Client: The target is a NifU family protein from Bacteroidota: MQDILNKAQHALNQIRPYLISDGGDVKIIELNAEMVLKIELTGACKTCSMRHMTMKSGIEETLRREVPEIKAIITEQPITL

The starting minibinder is: SYPFPDDTSLEEMRRDLRAGESLLRFMREQARKNGFPQKIVDIFEDYYEKLKREYEERARRAAQ

This is the structural model for those sequences.
Amino acid sequence: MQDILNKAQHALNQIRPYLISDGGDVKIIELNAEMVLKIELTGACKTCSMRHMTMKSGIEETLRREVPEIKAIITEQPITL
Amino acid sequence: SYPFPDDTSLEEMRRDLRAGESLLRFMREQARKNGFPQKIVDIFEDYYEKLKREYEERARRAAQ
Repeated sequence: MQDILNKAQHALNQIRPYLISDGGDVKIIELNAEMVLKIELTGACKTCSMRHMTMKSGIEETLRREVPEIKAIITEQPITL
Repeated sequence: SYPFPDDTSLEEMRRDLRAGESLLRFMREQARKNGFPQKIVDIFEDYYEKLKREYEERARRAAQ
């Protein structure tokens, strides 16, 4: 379990500098017993780059390739309305 | 993730694609300047191209 979390964090860390420079970030919320990884895109108001499908899909595919043990990924975005 | 939700308007898709294009320009610059991994840029570009094709298909259907 911790080895899988370490791999997931490493994969996300490759992308985090861009998110942080754009005013956002990404966090692991949890990895459950069924190997579903829940992550959250934060930094609500850099808006288009954090909400668009290219960003979401690219992050998820990076995780799938780097951490094949994960069965599913749930990506949360905070409501900013 | 892929494709756009069925109820996404054409205008919404165009805005999303413009944002994705801007992200890719930024990522390519960082790969050139700072050694950001090209393999990650390629992953994001592949998804951008998939979304662009989906938009083009929906735009064609709407023009019928």

Consultant: Every structure and binding outcome we discuss is computed, not measured.

Client: Would D16H+I40T be a step backward for this binder?

Consultant: Yes, predicted binding worsens. The substitutions remove a charge from binder helix 1 and make helix 2 more polar. Neither design has a reliable placement on the target, so contacts cannot say why. The start remains our reference, the design to beat.

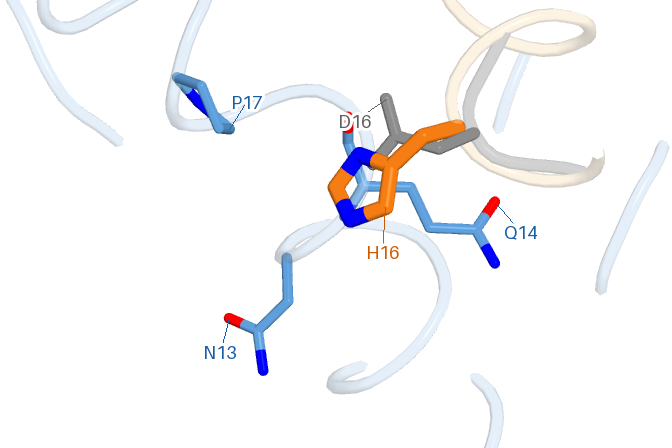
D16H near target N13, Q14 and P17, with the old binder overlaid on the new pose (old side chain gray, new orange, target residues blue). Each close-up shows one of several predicted models, with close polar atoms joined by dashes; the text follows the consensus of the predictions, so the two can differ.

Client: What's the binding outcome of F44Y?

Consultant: A predicted reduction. This adds a hydroxyl to a ring on helix 2, but the binder still finds no clear position to interpret.

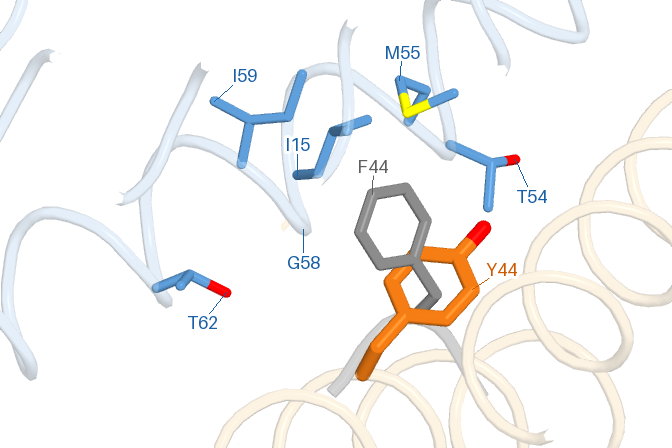
F44Y with target I15, T54, M55, G58, I59 and T62.

Client: Is binding preserved in the T8A+Q30I mutant?

Consultant: Preserved and improved, in the prediction, and a definite binding arrangement emerges. Binder A8, in a loop, touches target M50, while I30 on helix 1 rests against target Y18. Nonpolar side chains plausibly suit these partners better, though neither substitution can take sole credit. This becomes the reference.

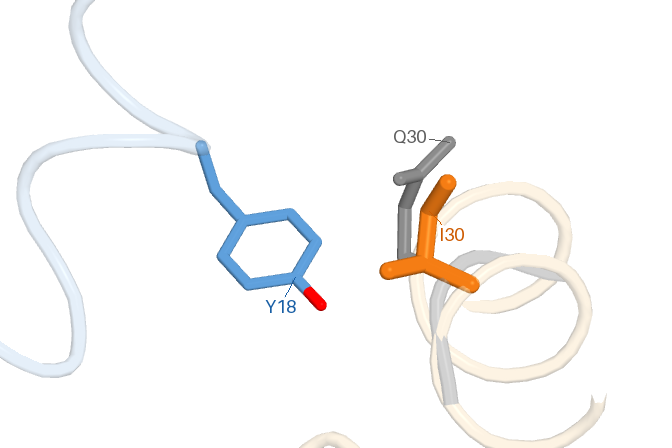
Q30I beside target Y18.

Client: Would M27Q be a step backward?

Consultant: Yes, modelled binding worsens sharply. M27 on helix 1 lies against target Y18, and with glutamine the binder has no dependable placement. An amide is probably a poor replacement for methionine's greasy side chain against that ring.

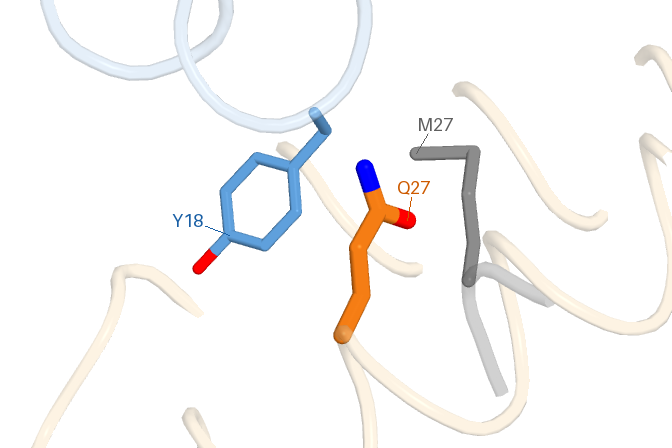
M27Q beside target Y18.

Client: What comes of L23A+F26Y?

Consultant: A reduction in predicted binding. On helix 1, L23 meets target M55 and F26 meets target S21, whereas the mutant's position is uncertain. The shorter alanine may leave a gap, or the added hydroxyl may fit poorly.

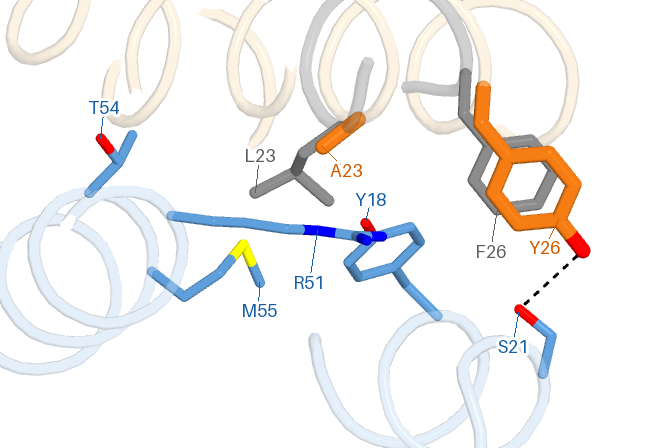
L23A+F26Y with target Y18, S21, R51, T54 and M55.

Client: Does binding survive E12W+D16R+I43Y?

Consultant: It's predicted to fall steeply. In the reference, binder E12 grazes target M50, D16 hydrogen-bonds to the backbone of target H52 and M53, and I43 on helix 2 fits against target G58, E61 and R65. The mutant has no settled placement. All three replacements are larger and one reverses a charge, so crowding or lost hydrogen bonds could be responsible.

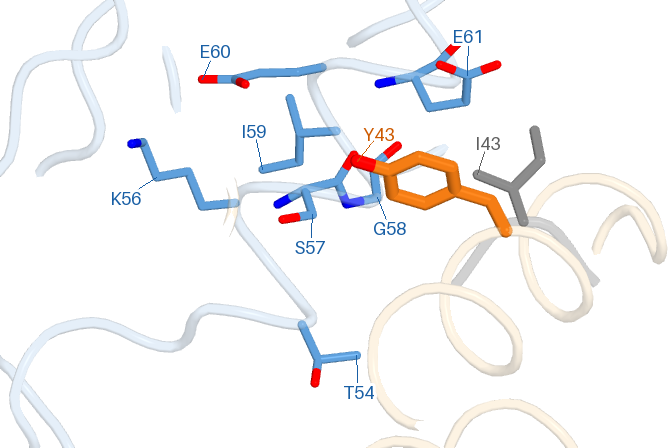
I43Y overlaid on the earlier pose, with target T54 through E61.

Client: Would A8T+D16F+Y47F set the binder back?

Consultant: No, the prediction is more like standing still. Binder F16 trades backbone hydrogen bonds for packing against target M50, M53 and T54. Meanwhile, T8 lets go of target M50, and F47 on helix 2 keeps its packing but loses tyrosine's hydrogen bond to target E61. The binder shifts, and gains may offset losses. The reference stays.

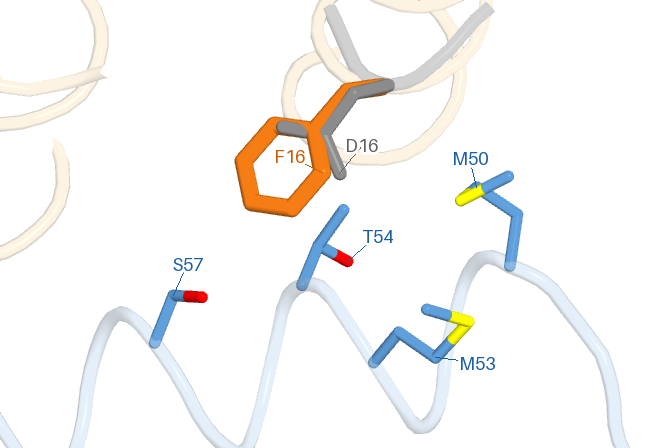
D16F with target M50, M53, T54 and S57, the old binder overlaid on the new pose.

Client: What's the outcome of D16H+I43F?

Consultant: A large predicted reduction, with no trustworthy docking position. Histidine may not reproduce aspartate's bonds to the target backbone, and phenylalanine may be too bulky beside target G58. Their effects cannot be separated.

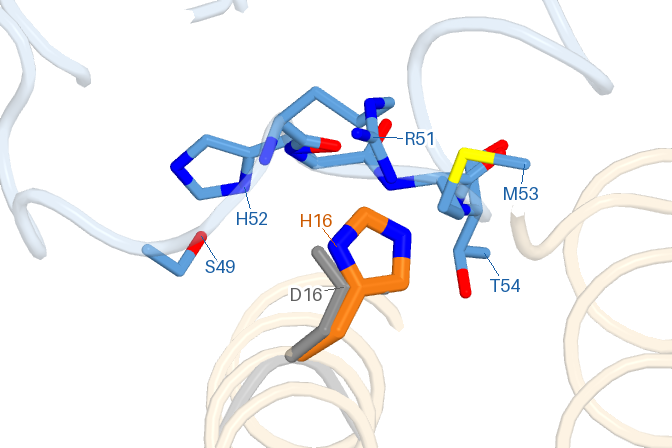
D16H overlaid on the earlier pose, with target S49, R51, H52, M53 and T54.

Client: Is binding preserved with M27S?

Consultant: No, it's greatly reduced in the model, and the placement becomes uncertain. Short serine and longer glutamine both fare badly here, which suggests that target Y18 needs a sizeable nonpolar partner.

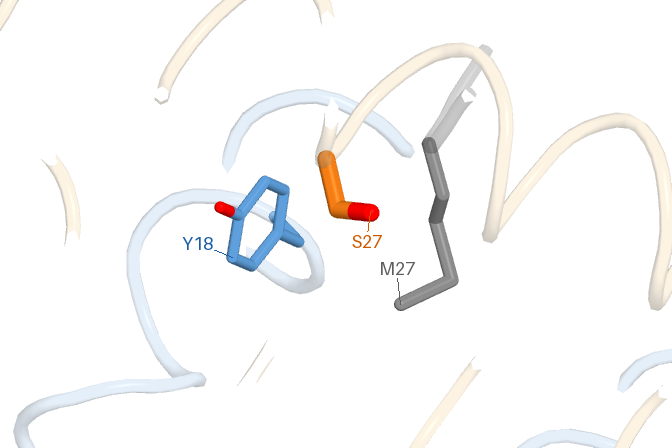
M27S beside target Y18.

Client: Would D16F alone be a step backward?

Consultant: No, a big predicted step forward, and our new reference. Binder F16 nestles against target M50, M53, T54 and S57. Covering those methionines apparently outweighs aspartate's hydrogen bonds. The binder also shifts, bringing its A31 and P37 to target Y18 and drawing I43 away from target G58 and E61. So A8T, Y47F or both seem to mask this benefit in the earlier triple mutant.

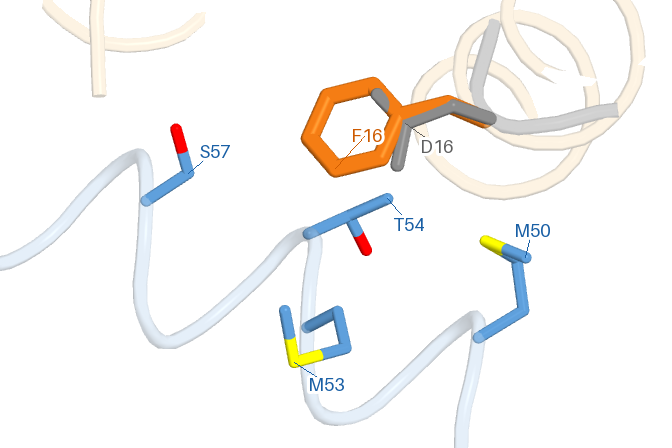
D16F with target M50, M53, T54 and S57, the old binder overlaid on the new pose.

Client: What does G20S+F36E+K50R do to binding?

Consultant: It brings a predicted improvement. On helix 1, S20 sits against target T54, which glycine hardly reaches. Loop residue E36 keeps phenylalanine's contacts with target P17 and Y18. On helix 2, R50 gains a salt bridge to target E61, though it stays near the like charge of target R65. Closer packing and charge pairing may both help, and all three substitutions carry forward.

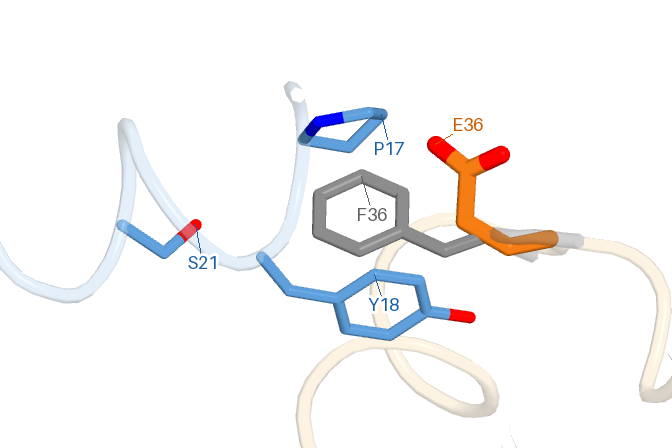
F36E with target P17, Y18 and S21.

Client: Does binding hold up in F16Y+F26Y+Y48E?

Consultant: No, it's expected to drop heavily. Binder Y16 hydrogen-bonds to target S57 but leaves M50 and M53, and Y26 bonds to the backbone of target Y18 and D22. On helix 2, Y48E gives up both packing and a backbone hydrogen bond at target T54. The new polar contacts apparently cannot repay those losses.

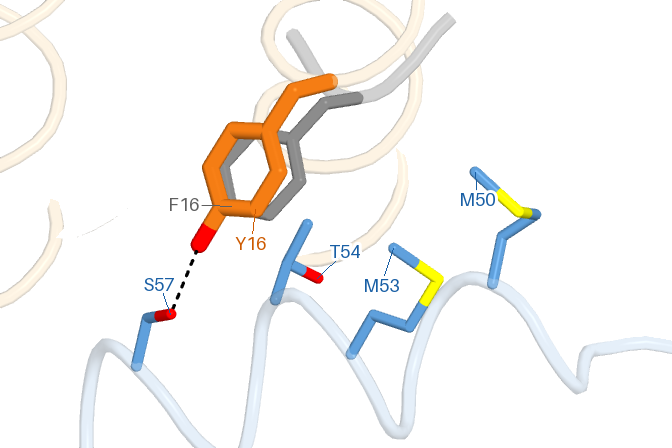
F16Y with target M50, M53, T54 and S57.

Client: Would N34S+E36S+Y47S be a setback?

Consultant: Yes, computed binding is much worse. Binder N34, on helix 1, has only a glancing contact with target S21 to lose, and S36 still meets target P17 and Y18. S47, however, scarcely reaches target E61, where tyrosine covers S57, G58 and E61, and neighboring Y48 loses target T54. The missing ring is a likely but unproven cause.

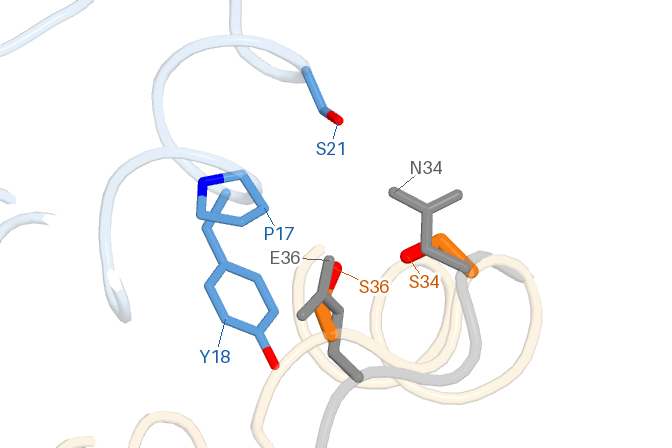
N34S+E36S with target P17, Y18 and S21.

Client: What's the outcome of F16D+I30Q+R50K?

Consultant: A large reduction in predicted binding. Of phenylalanine's target partners, binder D16 keeps only M50. Q30 retains target Y18 but loses S21, and K50 lacks the salt bridge to target E61. Restoring these starting residues probably costs both nonpolar coverage and charge pairing.

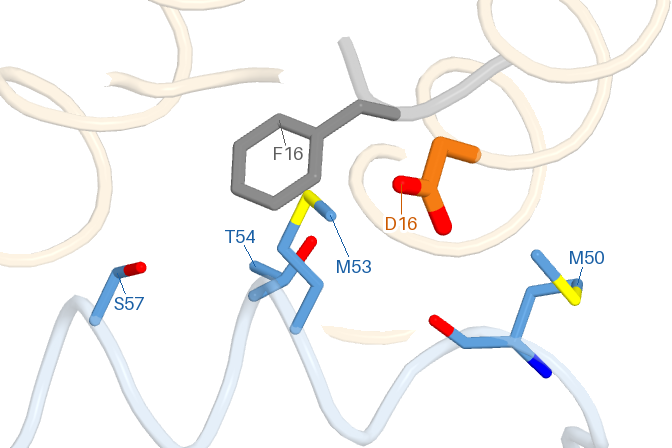
F16D with target M50, M53, T54 and S57.

Client: Is binding preserved in D46Y+R50Y?

Consultant: No, it's predicted to be far weaker. Helix 2 loses its salt bridges from D46 to target R65 and from R50 to target E61. Binder Y46 still leans on R65, but Y50 finds no stable partner, and Y48 loses target T54. This charged patch seems to prefer opposite charges to rings.

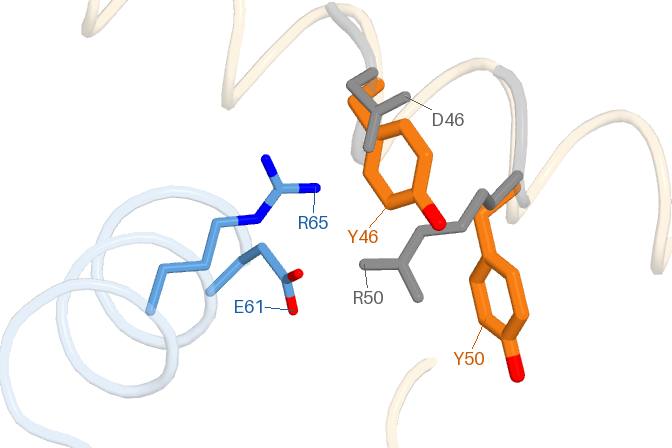
D46Y+R50Y with target E61 and R65.

Client: Would K39I be a step backward?

Consultant: Yes, modelled binding worsens greatly. K39 on helix 2 lies along target Q14 and forms a salt bridge with target E66, while isoleucine only brushes them. Lysine's reach and charge probably both matter.

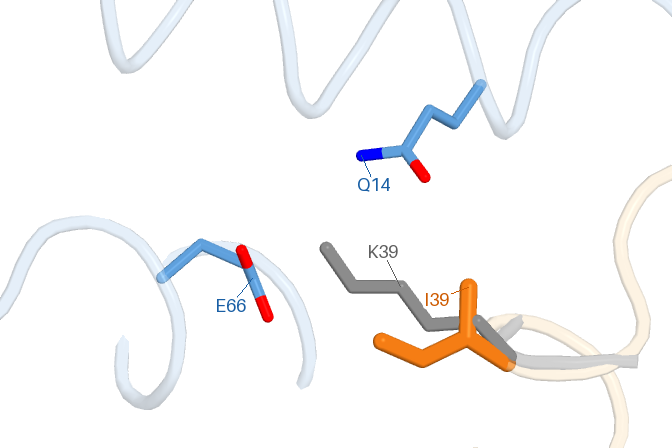
K39I with target Q14 and E66.

Client: What comes of I40Y+Y47K?

Consultant: A steep predicted reduction, leaving no reliable placement. In the reference, binder I40 tucks among target Q14, I15 and Y18, where tyrosine may be too large. Lysine could in principle pair with target E61, but it lacks the broad ring that Y47 lays over target S57 and G58.

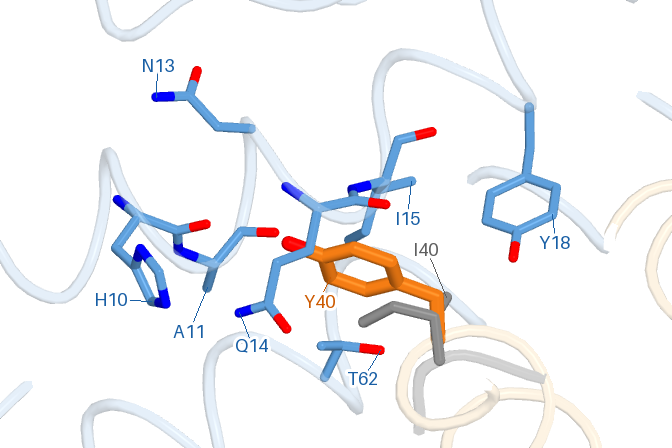
I40Y overlaid on the earlier pose, with target residues including Q14, I15, Y18 and T62.

Client: Which design is best overall?

Consultant: The one carrying T8A+D16F+G20S+Q30I+F36E+K50R. It has a well-defined modelled interface and is predicted to bind far better than the start.

Its sequence is: SYPFPDDASLEEMRRFLRASESLLRFMREIARKNGEPQKIVDIFEDYYERLKREYEERARRAAQ

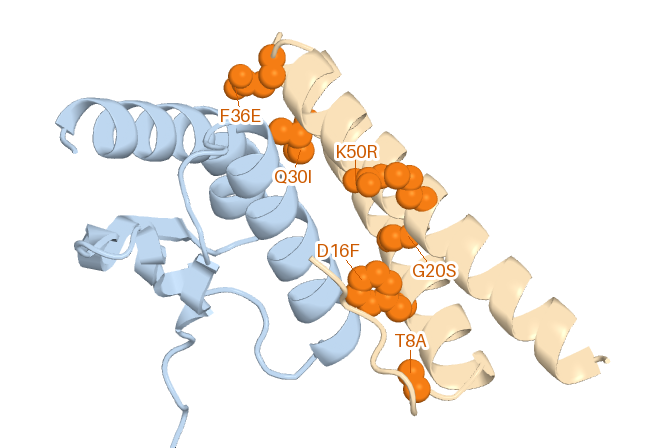
The final complex, with the target pale blue, the binder pale orange and side chains that differ from the start as orange spheres.

Client: What does this target want from a binder?

Consultant: The predictions favor nonpolar coverage of two patches. Around target M50, M53, T54 and M55, the binder supplies F16, the clearest individual gain, alongside L23 and F44. Around target Y18, it supplies M27, I30 and I40, with the most direct evidence for M27.

On helix 2, they favor Y47 across target S57, G58 and E61, and Y48 bonded to the backbone of target T54. They also favor complementary charges: binder K39 for target E66, D46 for target R65, and R50 for target E61. Of these tyrosines and charges, only K39 is tested alone.

They argue against polar residues at binder position 27, a charge at 16, bulky rings at 40 or 43, and removal of those tyrosines or salt bridges, although much of that rests on combined substitutions. Above all, an extra hydrogen bond looks like a poor trade if it uncovers the target's methionines.